The target is a Uma2 family endonuclease (restriction endonuclease fold) from Saccharopolyspora.

Target sequence: MKPITWPDHLLTLTEYAALPEDRSRHYELQEGVLTGAPRPGTWHQRVAYSMAFELEDVLPDEWEPICGMEVVVEERWPPTVRVPDVAIVPTRLIDQDMQMLSASDLLGVVEVSVPGSRTLDTVTKCSEYATAGIPLYWQVDPEPSVTLTDYRLAGDVYRIAWRGGGRFTSTESVRMCLDLELLGHRRSGGVP

Starting nanobody, numbered sequentially: QVQLQESGGGLVQPGGSLRLSCAASGSIFSFIAMGWYRQTPGNQRELVATIESSGSTYYADSLKGRFTISRENAENTVYLQMNSLKPEDTAIYYCKYIGYGSDGEALTYWGQGTQVTVSS

Backbone model:
């Protein structure tokens, strides 16, 4: 499989969806501009899976966490498509075997940062997800020690409900308590 | 690197016309598009019009054919001709320049904005 040629125009959703697979890059679409970053490493993926597992344990039956699914944040041209590490999705949509999710259907998203992505995660995606009306955005920074920022929608912008490390407690929308240091640890296979 | 210089804003009566211009200086590896966005206080920037390197144009649906974007290739300048102006067109108008760098990274540049005010 050959690497894609970078586009010389702004893409439609249809053009984005028709792009060939590229094993070397993780693609997103920002207002019609194709963007790509190296695929995240195993540490990043472990943190993302741990967040999904913790969410699954506490979410009501009508909601499920899904990893690595494309989310249409803005469908009007020029479109925006993001691939959050975790999306909290209505179970009925998962039962329909959707190929892309709509931001308007989501309860929340989780992004786990990679080095150099802080401005994208804290400025651009924060604005995009808030404008799209996603009620909850959790931004997890795994280095140097795991911290979480809890963004909650207030009108068309996010407000920070909590930021820190150590023990995170959520009491609204998603009720849970996390030890953030444990997110990076190997999970047991269910053996007592 | 790209620097953008907007001009042509000002005060105009309803039904009037203005022509905004945006001159780009500098260059990047691959030019994709230039366009205009507008912003009112307390709101997010909204797309007005885009012109791609190919000459293809796109307009926000709400304009109803009142605005025309054009580009002068030799001077790397885009224009927004705004006709039949209404008070709701009052906003700061921002020029946007989009391209790719040599490593394939998306590069976006914004102008400082020019005020358009439509009032009697």

All structures and outcomes described here are computed predictions, not experimental measurements.

If we introduce valine in place of Thr50 and asparagine in place of Glu52 in the binder's CDR2, predicted binding becomes much tighter. Position 50 still touches target Trp77. Asn52 keeps the contact with target His9 and adds a hydrogen bond to the Leu10 backbone, while binder Ser53 and Ser54 gain backbone bonds to target Asp8. Removing a negative charge near Asp8 may help the loop settle, though neither swap is isolated. This mutant becomes the incumbent.

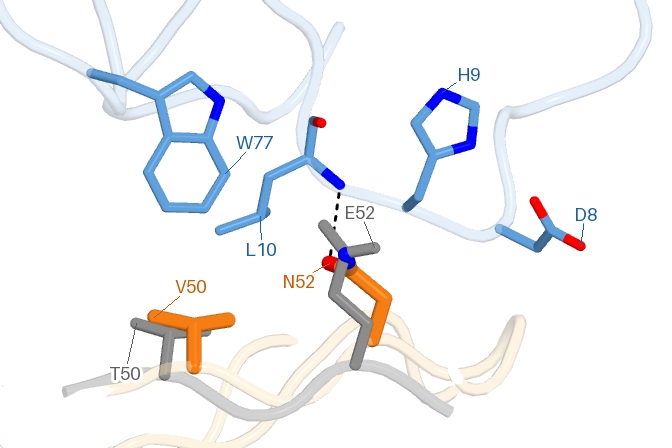
Val50 and Asn52 (orange) replace Thr50 and Glu52 (gray) near target Asp8, His9, Leu10 and Trp77 (blue). Here and below, any dashes link polar atoms that lie close in one sampled model; the text follows the consensus of the predictions, so the two can differ.

With threonine in place of Val50 and arginine in place of Ser54, the binder's predicted affinity falls sharply. The original residues meet target Trp77 and Asp8, but the mutant cannot be placed reliably, so its contacts offer no explanation.

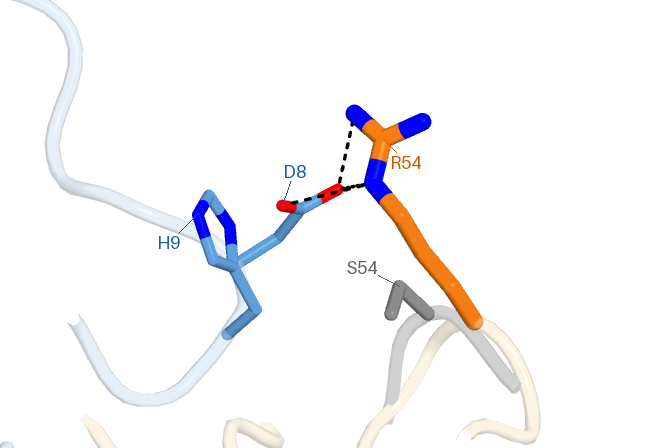
Arginine in place of Ser54, near target Asp8 and His9.

Incorporating methionine in place of Ile32 in CDR1 and arginine in place of Lys96 in CDR3 greatly reduces computed affinity. Arg96 preserves the salt bridge to target Glu31. Met32 reaches target Asp8 and Leu10 but leaves Val33, and binder Ser54 loses its backbone bond to Asp8. These losses may outweigh the contacts gained.

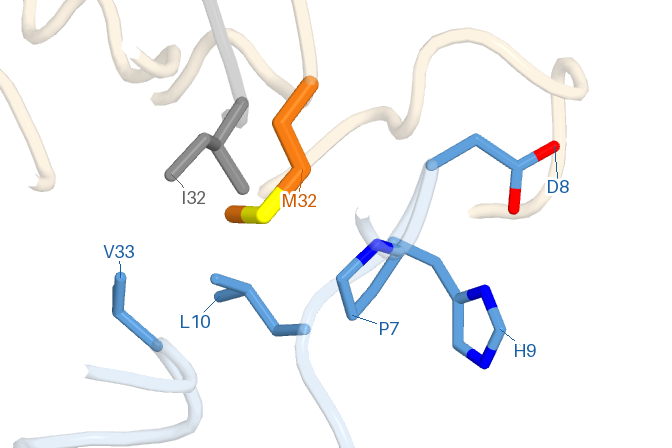
Methionine in place of Ile32, near target Asp8, His9, Leu10 and Val33.

Relative to the incumbent, phenylalanine in place of Asn52 and aspartate in place of Ser54 make a far poorer predicted binder. No dependable complex emerges. Phenylalanine lacks the amide suited to bonding the target's Leu10 backbone, and aspartate might repel target Asp8.

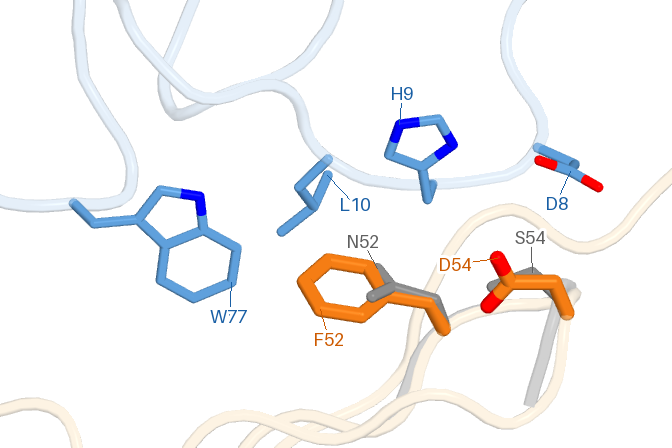
Swaps to Phe52 and Asp54, overlaid on the incumbent's pose near target Asp8, His9, Leu10 and Trp77.

If we introduce leucine in place of Ile32 and asparagine in place of Ser54, modelled binding tightens. Leu32 reaches target Asp8 and Leu10 while retaining His9 and Val33. Asn54 keeps the backbone bond to Asp8 and adds a hydrogen bond to its side chain, a natural partner for an amide. Either swap could be responsible, and both are carried forward.

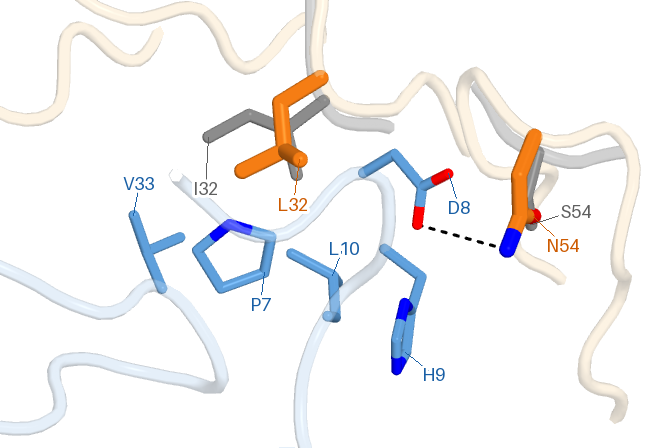
Swaps to Leu32 and Asn54, near target Asp8, His9, Leu10 and Val33.

With proline in place of Ser53 in CDR2 and phenylalanine in place of Tyr100 in CDR3, expected affinity drops steeply. In the incumbent, Ser53 bonds to the target backbone at Asp8, and Tyr100 does so at Leu34. The mutant's placement is uncertain, but both swaps remove hydrogen-bond donors, a plausible cost.

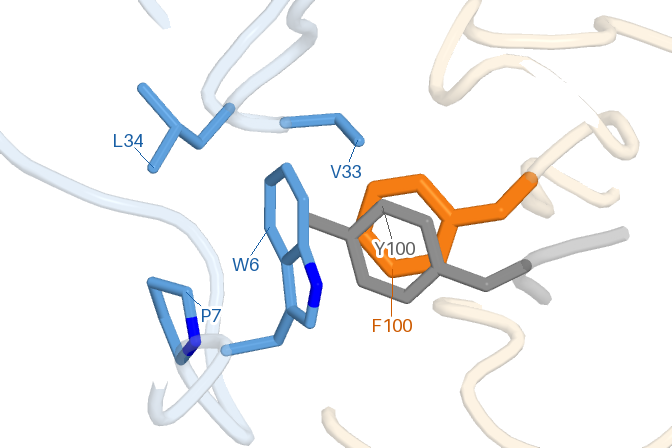
Phenylalanine in place of Tyr100, near target Trp6, Pro7, Val33 and Leu34.

Incorporating phenylalanine in place of Ile98 and aspartate in place of Gly101, both in CDR3, boosts predicted affinity. Ile98 touches target Leu10, whereas the larger ring also covers nonpolar Val33. Asp101 forms a salt bridge with target Arg118, where glycine has no lasting partner. The contributions are not separated, and the mutant becomes the incumbent.

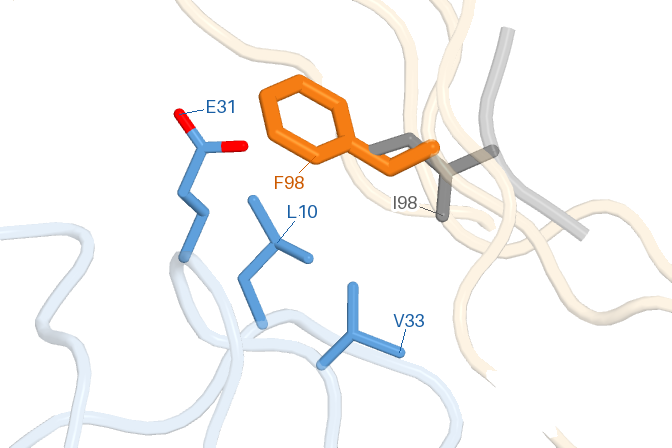
Phenylalanine in place of Ile98, near target Leu10, Glu31 and Val33.

Relative to this incumbent, lysine in place of Asn54 and tryptophan in place of Ala106 make a much weaker binder in the predictions. No trustworthy arrangement is found. Lysine may disrupt the bonds to target Asp8, and tryptophan may be too bulky where the CDR3 alanine rests against target Gln30 and Val33.

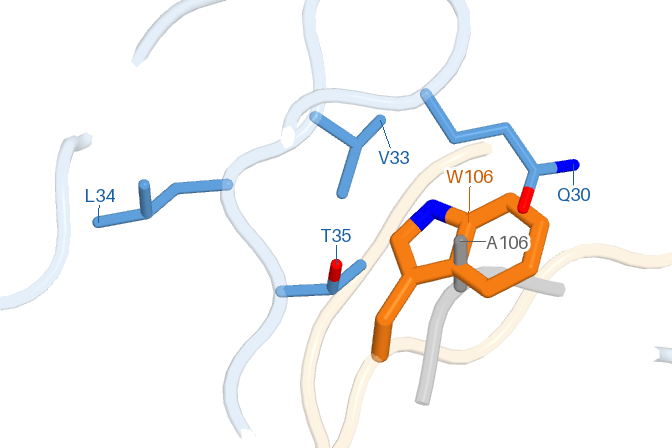
Tryptophan in place of Ala106, near target Gln30, Val33, Leu34 and Thr35.

If we introduce threonine in place of Asn52 and glutamate in place of Asp101, computed binding is much looser. Thr52 still touches target His9 but loses the bond to the Leu10 backbone, and Glu101 loses the salt bridge to target Arg118. Polarity and charge are conserved, which suggests that side-chain geometry matters.

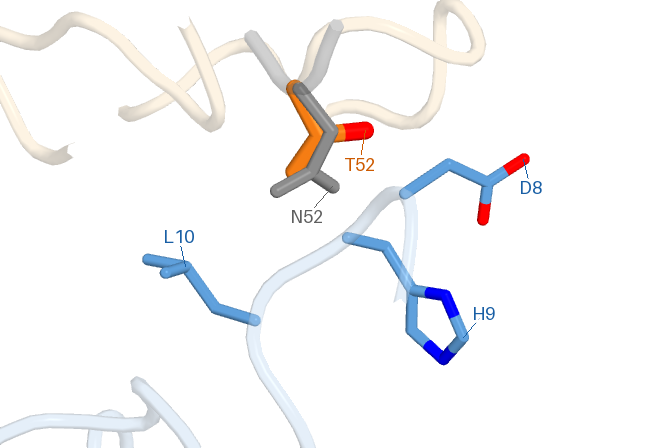
Threonine in place of Asn52, near target Asp8, His9 and Leu10.

With glutamine in place of Asn52 and tyrosine in place of Asn54, predicted affinity falls. Gln52 retains the contacts with target His9 and Leu10. Tyr54 still hydrogen-bonds to target Asp8, but the bond between their backbones disappears, which may account for the decline.

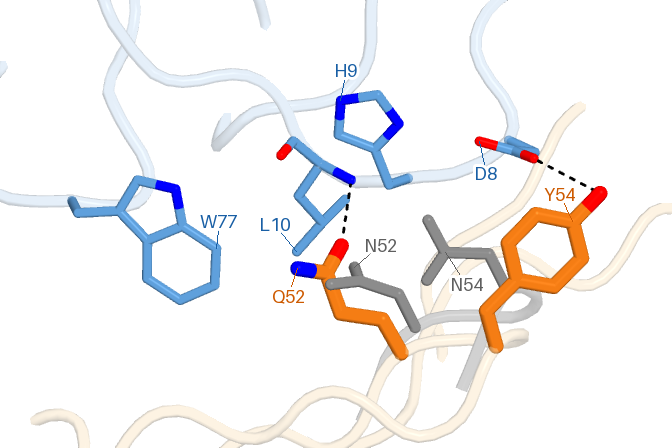
Swaps to Gln52 and Tyr54, near target Asp8, His9, Leu10 and Trp77.

Incorporating asparagine in place of Gly99 and glycine in place of Asp101 raises modelled affinity. Local contacts do not explain this, since position 99 only grazes target Val33 either way and position 101 gives up its salt bridge to target Arg118. CDR3 may instead settle differently: Tyr100 shifts its hydrogen bond from the backbone of target Leu34 to that of Pro7, and binder Gly104 gains a backbone bond to target Gly36. Both swaps are kept.

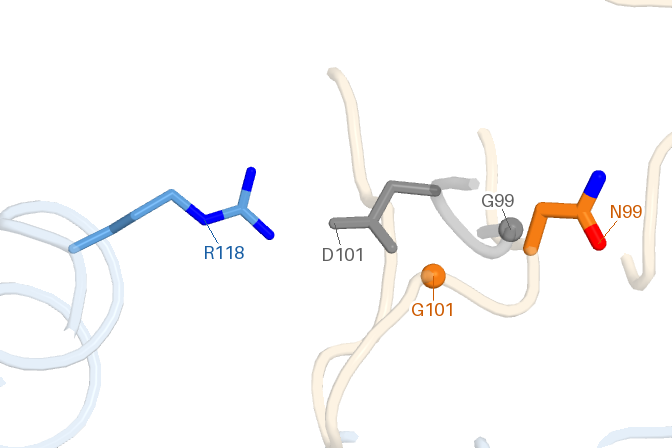
Swaps to Asn99 and Gly101, shown with target Arg118.

Compared with the incumbent, arginine in place of Val50 and aspartate in place of Glu105 give a far poorer predicted binder. Its position on the target is unresolved. Arginine may crowd target Trp77, where valine fits, and the shorter aspartate may miss the salt bridge that Glu105 makes from CDR3 to target Arg118.

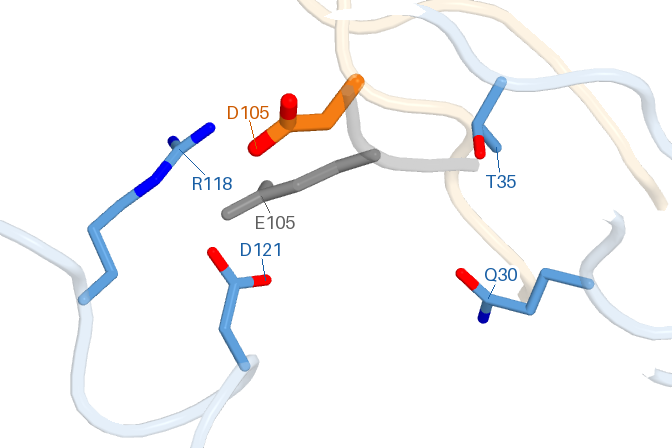
Aspartate in place of Glu105, overlaid on the incumbent's pose near target Arg118 and Asp121.

If we introduce arginine in place of Leu32 and phenylalanine in place of Tyr58, expected binding loosens greatly. Either ring at CDR2 position 58 lies against target Trp77. Arg32, however, only brushes target Pro7, Asp8 and His9 and abandons Leu10 and Val33, suggesting that a long, charged side chain suits this partly nonpolar patch poorly.

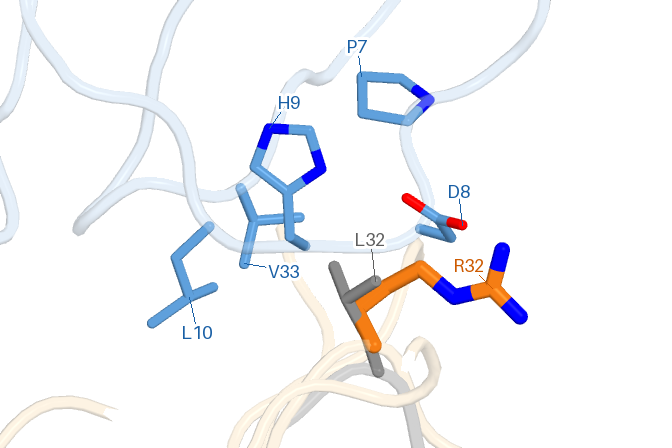
Arginine in place of Leu32, near target Pro7, Asp8, His9, Leu10 and Val33.

With phenylalanine in place of Asn52 and asparagine in place of Ser56, computed affinity falls sharply. The ring touches target His9, Leu10 and Trp77, but the hydrogen bond to Leu10 is lost, as is the backbone bond from binder Asn54 to target Asp8. Position 56 loses only a marginal contact with His9. Added nonpolar contact apparently cannot replace those bonds.

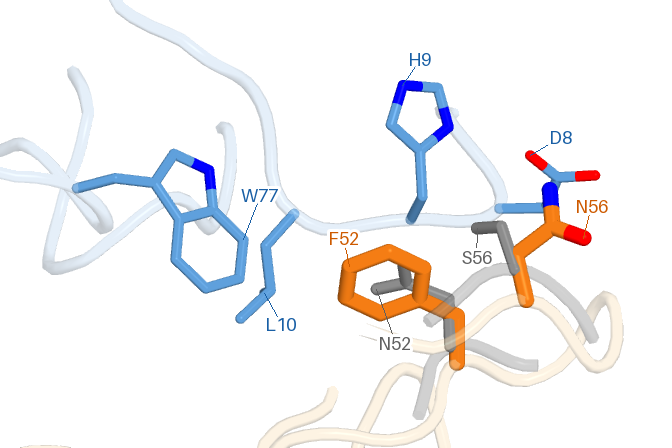
Swaps to Phe52 and Asn56, near target Asp8, His9, Leu10 and Trp77.

Incorporating isoleucine in place of Leu32 and valine in place of Phe98 reduces predicted affinity. Both positions lose target Leu10, Ile32 also loses Asp8, and Val98 scarcely reaches Val33. Binder Tyr100 moves its bond back to target Leu34. Thinner coverage of the nonpolar patch is a likely cause.

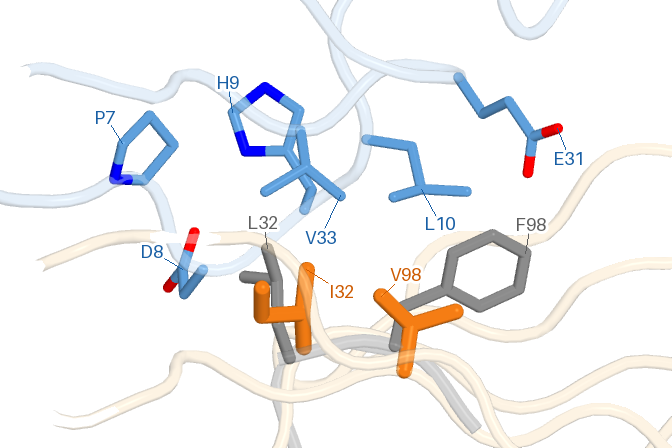
Swaps to Ile32 and Val98, near target Asp8, His9, Leu10 and Val33.

The best design overall is therefore the eleventh mutant, which is predicted to bind far better than the starting nanobody. It carries Leu32, Val50, Asn52, Asn54, Phe98 and Asn99, with Gly101 restored, and its interface is modelled with confidence.

Final sequence: QVQLQESGGGLVQPGGSLRLSCAASGSIFSFLAMGWYRQTPGNQRELVAVINSNGSTYYADSLKGRFTISRENAENTVYLQMNSLKPEDTAIYYCKYFNYGSDGEALTYWGQGTQVTVSS

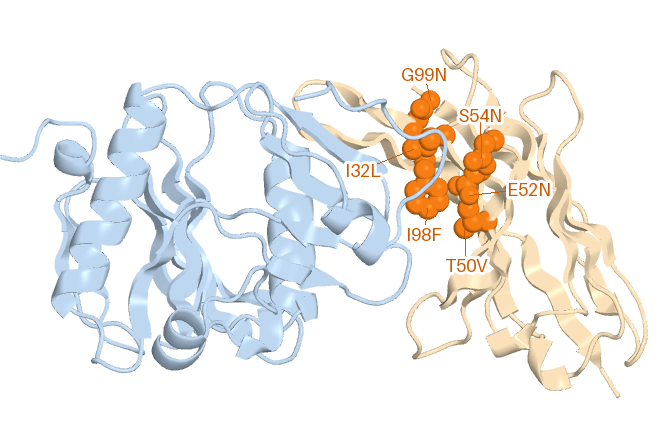
The final complex, with the target pale blue, the binder pale orange and side chains that differ from the start as orange spheres.

Because the swaps come in pairs, preferences at single positions remain inferences. The predictions favor a binder that hydrogen-bonds to the target loop from Asp8 to Leu10, using compact amides at positions 52 and 54 with serine between them. They favor leucine at 32 and phenylalanine at 98 over target Leu10 and Val33, and a small nonpolar residue at 50, alongside Leu47 and Tyr58, against target Trp77. In CDR3, the favored design keeps Tyr100 against target Trp6 and Pro7, a small Ala106, and Lys96 and Glu105 paired with target Glu31 and Arg118, respectively. The predictions disfavor mutants with long, positively charged side chains at binder positions 32, 50 or 54, those with bulky rings at 52, 54 or 106, and those that trade CDR2's hydrogen bonds to the target backbone for more surface contact.